# Fitting an antibody to an acidic, partly greasy surface

How do you grip a surface where aromatic and aliphatic side chains lie among carboxylates? The greasy groups favor burial, while the acids are costly to strip of water unless they find polar partners. That was the problem posed by this site on the head-tail adaptor protein from Paenarthrobacter.

Target: MGDLDDFYVHTLTVQTLTGTGAMGAVFAAPVTVPGWLEDKRRIVRDKNGQEVVSSSMFACDNAHLPKFTPDTKVTIDGRTAFVIGVANYTSGALDLPDHLEIDLT

Starting antibody Fv: VH: QVQLQESGPGLVKPSETLSVTCTVSGGSVSSSGNIWGWIRQPPGKGLEWIGSISHRGKTLYNPSLKSRVTISVDTSKNQFSLKLSSVTAADTAVYYCARLEKLKDLENPLNPHLVFPHWGQGTLVTVSS VL: DIQMTQSPSTLSASVGDSVTITCRASQSIRSSLAWYQQKPGKAPKLLIYKASYLYSGVPSRFSGSGSGTEFTLTISSLQPDDFATYYCQQDSSFSWTFGQGTKLEIK

Predicted complex (target, then binder):
């Protein structure tokens, strides 16, 4: 159980991008992930190196890292967003909580 | 229904550790989902969040104070406490304990708001020689 | 860190007036803003959350609006009990930053 889990009172649904088929992107079955959604606009680089503006950031436990590949579909209270990128914060020797920060469209 | 009461030393000397305790009644400090906070207010000035602690003892601290702050829970006394080390006159303030509450967002029900509707009365701690 | 800036610092008004207090965030917080009322020697009381939702027991003469970076608290038909200091607070990030306060004084 992560250090921040008791503060992660938000929930989103994740459908991990697994490939591309004849009908476009193929997504895994939806799973829920607890975390914290922050409305934070910032300039980030996408998978192609282009600068884009994220509309929000989702913080969650590091164990969820495999679910959040670029262009993974995320649903937040009925709105759809996509993963731009993920930062994995681990410190081991520093007194900082381990977490992911996921930038969303 | 939940009531919060601070108790503190009143006066602390510079370089020492400031310690304030919050006693919870009408509920349990360790009940699942409870998050407790410390907020301070220097005389005549605004409010500053110091840190929060969950029912299981997990902490989150204001980065500006993190190197000097420890928050802990004592379930046997139904209390949570604040320690602030190496104090100066700038740490003179009224210290409030509070409970975070999840308030429902009817348009975004899976993303509630964490705010402070429940506060203690506050206790003044003065840092002076 | 999200900075919250209130204006004005002090506001004078009479019983029966309507007043508006402004709060500005240094970055978008969408609607994650709360308003508190504080009287001298007392703890703050929560008035409004999510920019416009009245907390339980708060009189309907209090109203809030705004989204993104700019927010207002409006108090219509001021009562003697409303002369206090008002604070905004963001709950978009775990830093829970407060504005510096607006003191509402009786004219």
């Amino acid at each position: 159980m992560g250090d921040l889990d008791d503060f992660y009172v938000h929930t989103l649904t994740v459908q991990t991008l697994t490939g591309t088929g004849a009908m476009g992107a193929v997504f895994a079955a939806p799973v829920t992930v607890p975390g914290w959604l922050e409305d934070k606009r910032r300039i980030v680089r996408d998978k192609n190196g282009q600068e884009v503006v994220s509309s929000s950031m989702f913080a969650c436990d590091n164990a969820h890292l495999p679910k959040f590949t670029p262009d993974t579909k995320v649903t937040i209270d009925g709105r759809t967003a996509f993963v731009i990128g993920v930062a994995n914060y681990t410190s081991g020797a520093l007194d900082l909580p381990d977490h992911l920060e996921i930038d969303l469209t | 229904q939940v009531q919060l009461q601070e108790s503190g030393p009143g006066l602390v000397k510079p370089s020492e550790t400031l310690s304030v305790t919050c006693t919870v009644s009408g509920g349990s400090v360790s009940s699942s989902g409870n998050i407790w906070g410390w907020i301070r207010q220097p005389p005549g000035k605004g409010l500053e969040w110091i840190g929060s602690i969950s029912h299981r003892g997990k902490t989150l601290y204001n980065p500006s104070l993190k190197s000097r702050v420890t928050i802990s829970v004592d379930t046997s006394k139904n209390q949570f406490s604040l320690k602030l080390s190496s104090v100066t006159a700038a740490d003179t303030a009224v210290y409030y304990c509070a409970r975070l509450e999840k308030l429902k967002d009817l348009e975004n029900p899976l993303n509630p708001h964490l705010v402070f509707p429940h506060w203690g009365q506050g206790t003044l701690v003065t840092v002076s020689s | 860190d999200i900075q919250m800036t209130q204006s004005p610092s002090t506001l004078s008004a009479s019983v029966g007036d309507s007043v508006t207090i402004t709060c500005r965030a240094s970055q978008s917080i969408r609607s994650s803003l709360a308003w508190y009322q504080q009287k001298p020697g007392k703890a703050p009381k929560l008035l409004i959350y999510k920019a416009s939702y009245l907390y339980s027991g708060v009189p309907s003469r209090f109203s809030g609006s705004g989204s993104g970076t700019e927010f207002t608290l409006t108090i219509s038909s001021l009562q003697p009990d409303d002369f206090a200091t008002y604070y905004c607070q963001q709950d978009s990030s775990f830093s829970w930053t407060f504005g510096q306060g607006t003191k509402l004084e009786i004219k």

All structures and binding outcomes here were computed, not measured. Numbering runs sequentially along each chain. Antibody residues are marked heavy or light, and the residues they touch are the target's. Each step was compared with the parent sequence, the best design up to then.

## Step 1

We begin with heavy Ser54 to His and light Phe94 to Tyr. The serine, in CDR-H2, hydrogen-bonded to Asp6; the phenylalanine, in CDR-L3, lay against Phe7, Tyr8 and Trp36. With these mutations applied, predicted binding went down sharply. No reliable pose emerged, so we cannot tell whether the larger ring or the added hydroxyl was responsible.

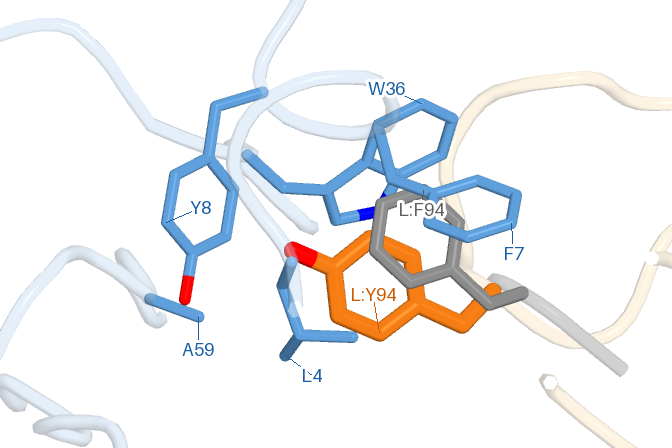
Light Phe94 (old side chain, gray) to Tyr (new, orange), with target Phe7, Tyr8 and Trp36 in blue. The close-ups each come from a single predicted structure, whose polar contacts are dashed; the text counts only contacts that most of the models share.

## Step 2

Here we examined heavy Arg56 to Ser and heavy Pro112 to Glu. The arginine formed a salt bridge with Asp6, while the proline, in CDR-H3, rested on Val9 and His10. Predicted binding was essentially unaffected. Heavy Ser56 hydrogen-bonded to Asp6, and heavy Glu112 paired backbones with Val9, perhaps offsetting the lost contacts. The parent sequence stayed.

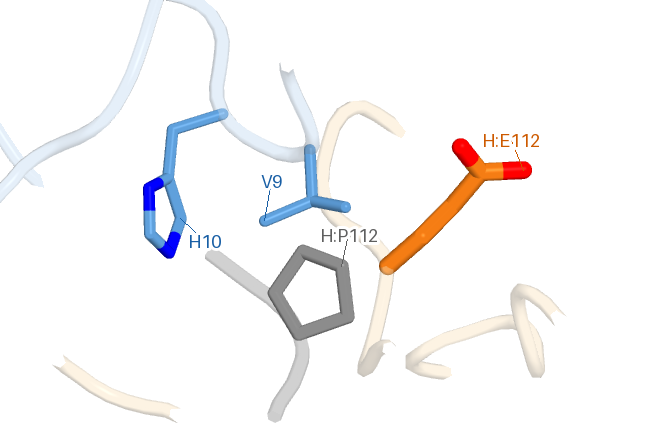
Heavy Pro112 to Glu, beside target Val9 and His10.

## Step 3

Heavy Lys58 to Phe replaced a salt-bridge partner of Asp3, and heavy Leu114 to Pro changed a residue touching Val9 and Trp36. The computed verdict on the target: probable impairment. Both newcomers kept those neighbors, but the salt bridge vanished and heavy Pro112 lost its packing on Val9 and His10. Either loss could have mattered.

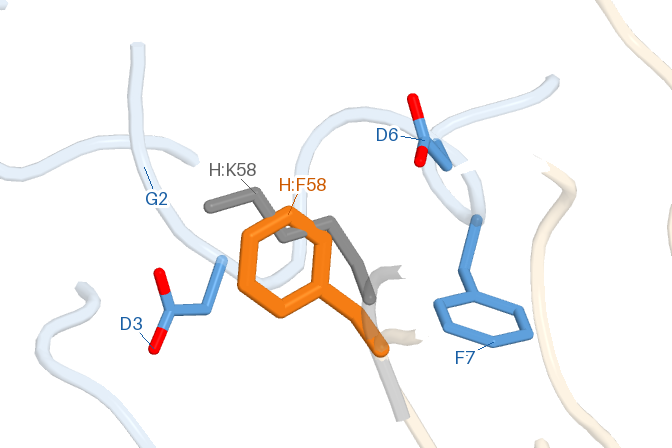
Heavy Lys58 to Phe, near target Asp3, Asp6 and Phe7.

## Step 4

Next came heavy Lys102 to Tyr, heavy Asn111 to Asp and light Phe94 to Pro. The originals touched, respectively, Val9, His10 and Asp77, and the aromatic cluster of Phe7, Tyr8 and Trp36. With these mutations present, modelled binding appeared greatly diminished. No pose could be trusted, though an acid facing Asp77 and the missing phenyl ring were both plausible liabilities.

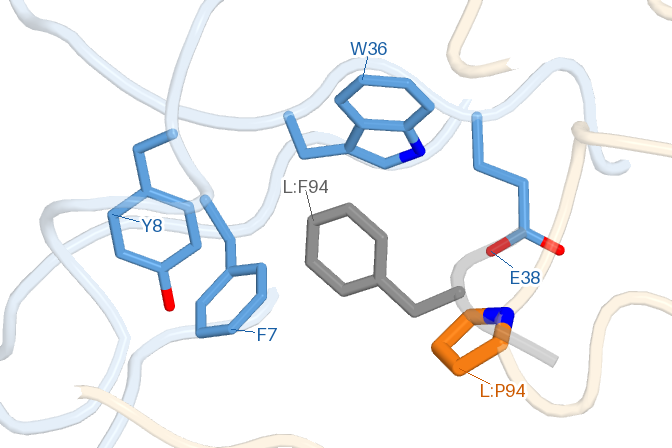
Light Phe94 to Pro, overlaid on the earlier pose with target Phe7, Tyr8 and Trp36.

## Step 5

Heavy Arg56 to Lys and heavy Pro112 to Tyr revisited the residues contacting Asp6 and the Val9–His10 pair. Think of this as a predicted downgrade. The lysine found no stable partner, so positive charge alone apparently could not secure Asp6. The tyrosine paired backbones with Val9, but neighboring heavy Leu110 lost its hold on Asp77.

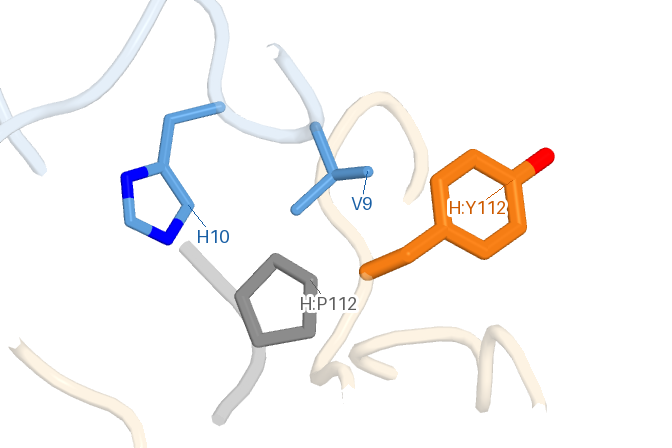
Heavy Pro112 to Tyr, with target Val9 and His10.

## Step 6

Heavy Asn108 to Arg altered a residue resting on Asp77, and light Ile29 to Met one that only grazed Asp39. Once they were applied, predicted binding went up, and this became the parent sequence.

The arginine stayed against Asp77 and formed a salt bridge with Asp39, despite the like charge of target Arg79 nearby. The methionine remained peripheral, while light Gln27 gained a hydrogen bond to Glu38. The salt bridge may have helped, but neither mutation was tested alone.

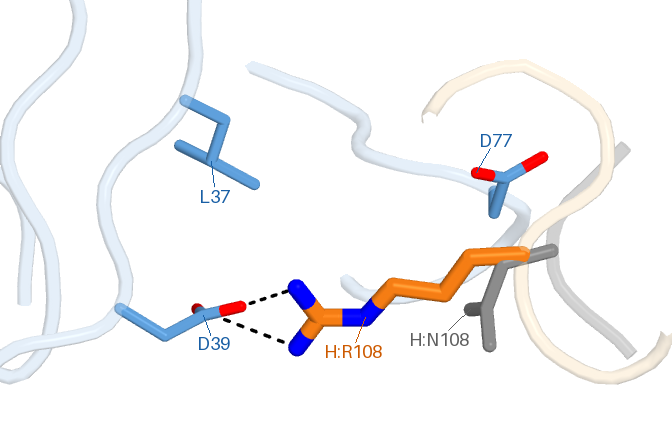
Heavy Asn108 to Arg, among target Leu37, Asp39 and Asp77.

## Step 7

Here we examined heavy Ser54 to Asp, light Arg30 to Lys and light Phe94 to Leu, at positions contacting Asp6 and Phe7, Asp39, and the aromatic cluster, respectively. Computed binding was strongly diminished, and the pose shifted.

The new aspartate sat near Asp6, a likely source of repulsion. The lysine still touched Asp39, but the leucine exchanged Phe7 for target Leu96, and the salt bridges from heavy Lys58 and heavy Arg108 disappeared.

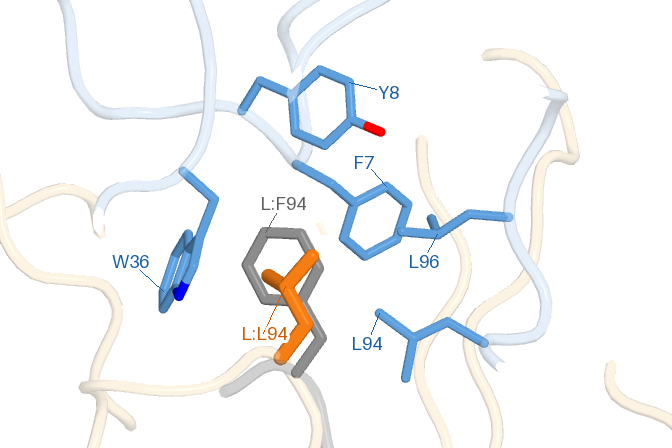
Light Phe94 to Leu, with target Phe7, Tyr8, Trp36 and Leu96.

## Step 8

Heavy Arg56 to Pro and light Phe94 to Leu changed the partners of Asp6 and the aromatic cluster. The prediction on the target: probable impairment. Proline made no lasting contact, and leucine reached Tyr8 and Trp36 but missed Phe7. Among the replacements at heavy 56, only serine had engaged Asp6, and only its design held level, hinting that this bond mattered.

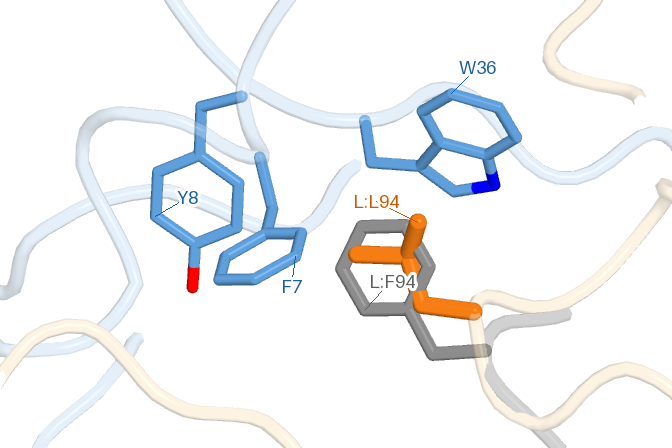
Light Phe94 to Leu, beside target Phe7, Tyr8 and Trp36.

## Step 9

We then had heavy Ile35 to Tyr, heavy Arg108 to Tyr and light Arg30 to Glu. The isoleucine, in CDR-H1, touched Phe7, and both arginines touched Asp39. In the presence of these mutations, predicted binding appeared severely diminished, with no dependable pose. Removing two positive charges and adding a negative one beside Asp39 may have been costly, as might crowding Phe7.

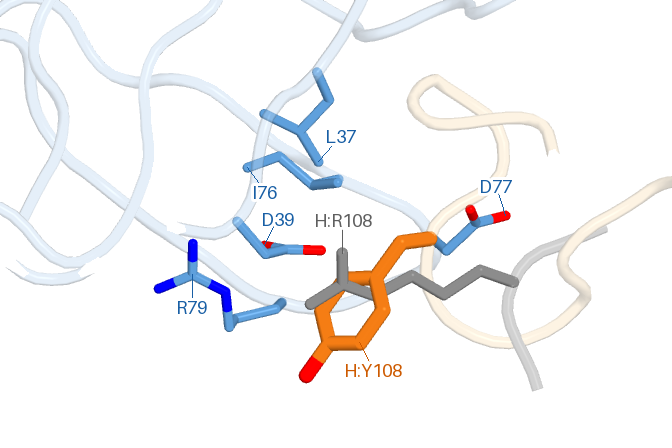
Heavy Arg108 to Tyr, overlaid on the earlier pose near target Asp39, Asp77 and Arg79.

## Step 10

Heavy Ser54 to Asn, heavy Lys58 to Gly and light Phe94 to Leu altered contacts with Asp6, Asp3 and the aromatic cluster. Think of the set as a downgrade in modelled binding. The asparagine hydrogen-bonded to the backbone of Asp3 instead of to Asp6, glycine could offer no salt bridge, and leucine again missed Phe7. The grip on the target's N-terminal segment probably loosened.

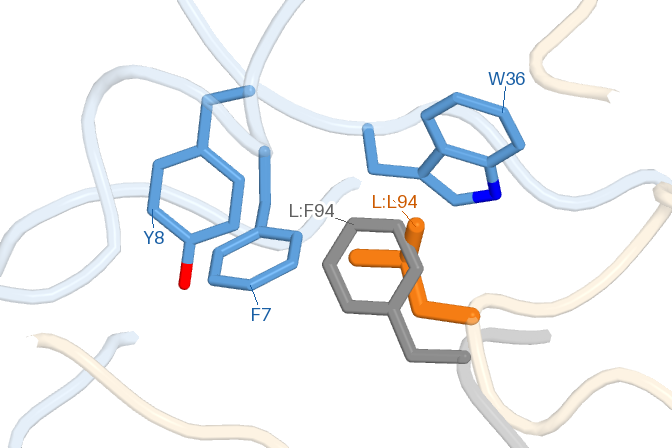
Light Phe94 to Leu, shown against target Phe7, Tyr8 and Trp36.

## Step 11

This step combined heavy Ile53 to Phe, heavy Arg108 to Asn and heavy Asn111 to Gln. The isoleucine skimmed Phe7, the arginine bridged to Asp39, and the asparagine hydrogen-bonded to His10. With the three applied, predicted binding went up, giving a new parent sequence.

Glutamine, one methylene longer, lay against His10 and Ile76 and hydrogen-bonded to Asp77, while heavy Leu110 gained packing on Thr11 and Ile76. Heavy Phe53 stayed marginal, and the restored heavy Asn108 touched only Asp77. The salt bridge from heavy 108 was thus dispensable here. A snugger CDR-H3 may explain the gain, though no single mutation can claim it.

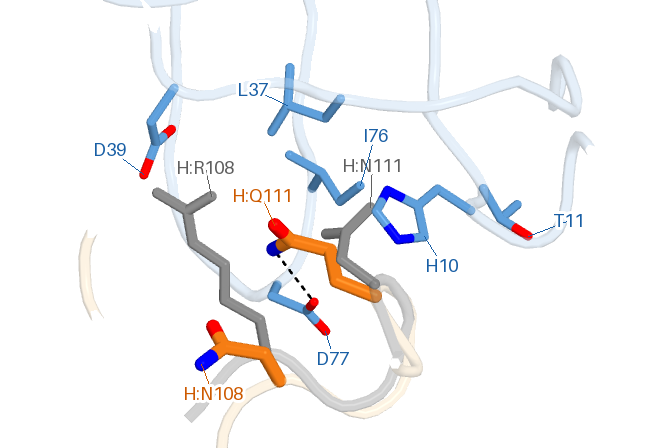
Heavy Asn111 to Gln and Arg108 to Asn, with target His10, Asp39, Ile76 and Asp77.

## Step 12

Here we examined heavy Ser54 to Asp, heavy Pro112 to Tyr and light Ser93 to Leu, whose originals touched Asp6, Val9 and His10, and Glu38. Predicted binding was greatly diminished. The antibody shifted, placing the aspartate against target Leu94 and Asp95, the tyrosine against Pro97 and the leucine faintly against Tyr89. Heavy Leu110 lost its backbone bond to Thr11, suggesting that the original fit could not accommodate this combination.

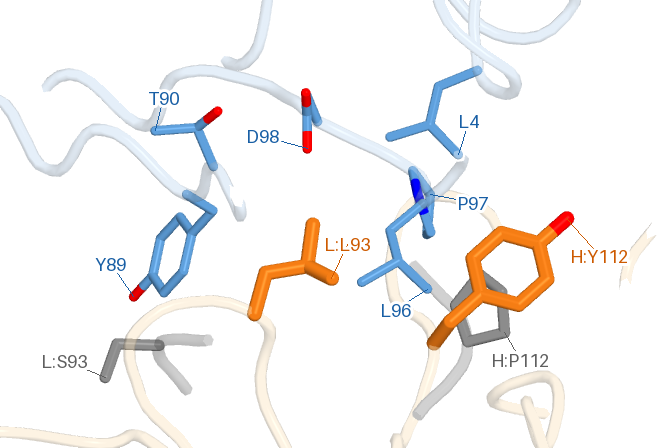
Heavy Pro112 to Tyr and light Ser93 to Leu, with the earlier binder overlaid on the new pose near target Tyr89 and Pro97.

## Step 13

Heavy Ser32 to Asn and heavy Gly33 to Arg changed residues that brushed Asp6; heavy Pro109 to Tyr changed one that brushed Asp77. The computed verdict: probable impairment, and a large one. No convincing pose was found. Such faint contacts do not explain this, although glycine and proline may have been shaping their loops.

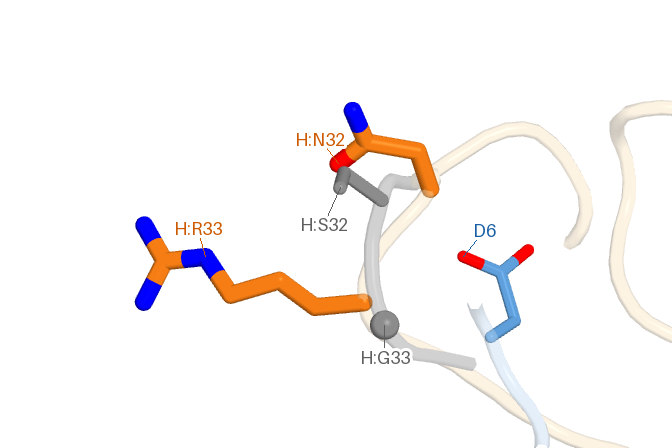
Heavy Ser32 to Asn and Gly33 to Arg, near target Asp6.

## Step 14

Heavy Pro109 to Val came with light Asp91 to Ser, at positions just reaching Asp77 and Trp36. In their presence, modelled binding appeared much diminished, and the pose was uncertain. Again the contacts told us little, but both designs lacking this proline fared badly, consistent with a role in bracing CDR-H3.

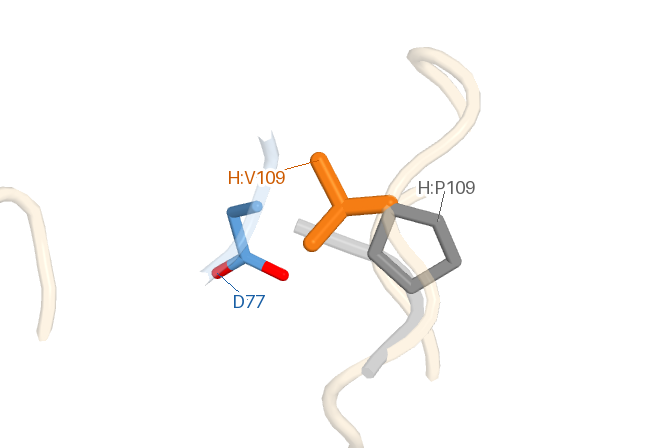
Heavy Pro109 to Val, beside target Asp77.

## Step 15

Next were heavy Leu60 to Gln, light Ser93 to His and light Phe94 to Tyr, at positions touching Phe7, Glu38 and the aromatic cluster. Think of these as a major predicted downgrade. No credible pose resulted. Bringing polar groups toward Phe7 from both chains may have spoiled its greasy surroundings.

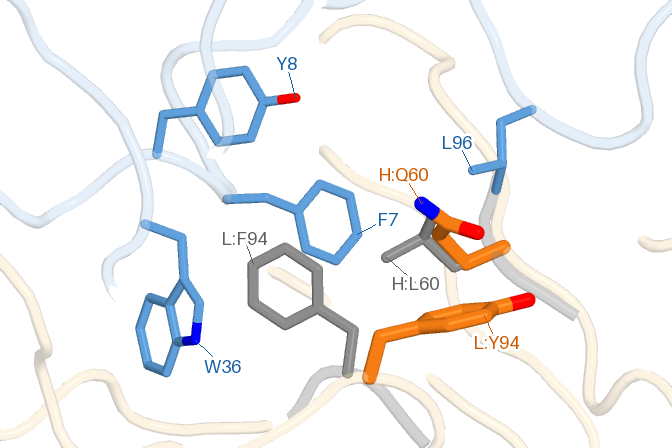
Light Phe94 to Tyr and heavy Leu60 to Gln, overlaid on the earlier pose with target Phe7, Tyr8 and Trp36.

## Step 16

Heavy Phe53 to Leu, heavy Gln111 to Ile and light Phe94 to Val changed a marginal neighbor of Phe7, a hydrogen-bond partner of Asp77, and the ring in the aromatic cluster. With them applied, predicted binding went down steeply.

The leucine remained marginal. Isoleucine touched His10, Leu37 and Ile76 but could not hydrogen-bond to Asp77, and valine reached only Trp36. The lost bond and the reduced aromatic coverage probably both contributed.

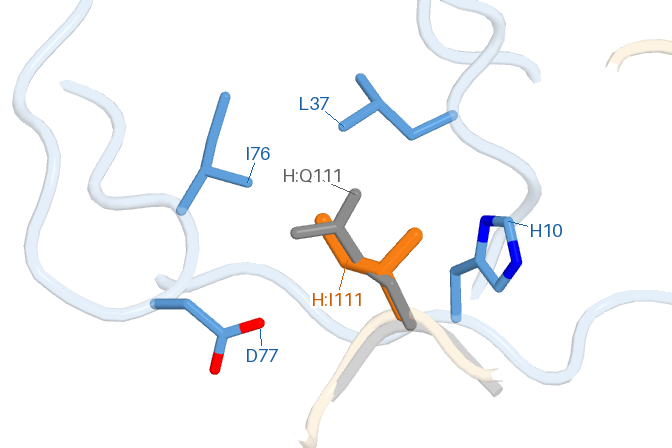
Heavy Gln111 to Ile, among target His10, Leu37, Ile76 and Asp77.

## What this target wants

The best design came from step 11. It carried heavy Ile53 to Phe, heavy Asn111 to Gln and light Ile29 to Met, and was predicted to bind far better than the start, with a confidently modelled interface.

Final antibody Fv: VH: QVQLQESGPGLVKPSETLSVTCTVSGGSVSSSGNIWGWIRQPPGKGLEWIGSFSHRGKTLYNPSLKSRVTISVDTSKNQFSLKLSSVTAADTAVYYCARLEKLKDLENPLQPHLVFPHWGQGTLVTVSS VL: DIQMTQSPSTLSASVGDSVTITCRASQSMRSSLAWYQQKPGKAPKLLIYKASYLYSGVPSRFSGSGSGTEFTLTISSLQPDDFATYYCQQDSSFSWTFGQGTKLEIK

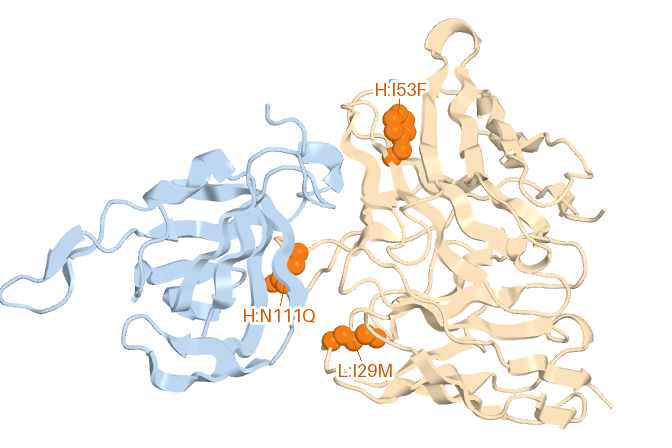
The final complex, with the target pale blue, the binder pale orange and side chains differing from the start as orange spheres.

The predictions favored a nonpolar cradle for target Phe7, built from heavy Ile35 and Leu60 and light Phe94 and Trp96. Light Phe94 also spanned Tyr8 and Trp36, and every design replacing it fared worse, though always alongside other mutations.

In CDR-H3, they favored heavy Leu110 pairing backbones with Thr11, heavy Pro112 and Leu114 covering Val9, and a glutamine at heavy 111 that could both touch Ile76 and hydrogen-bond to Asp77. Around this core, they favored well-placed positive charges: heavy Arg56 for Asp6, light Arg30 for Asp39 and the framework's heavy Lys66 for Asp95.

The predictions argued against acids facing the target's aspartates, anything larger than serine at heavy 54, tyrosine at heavy 112, and replacing heavy Pro109. Because mutations always came in groups, these remain inferences about combinations.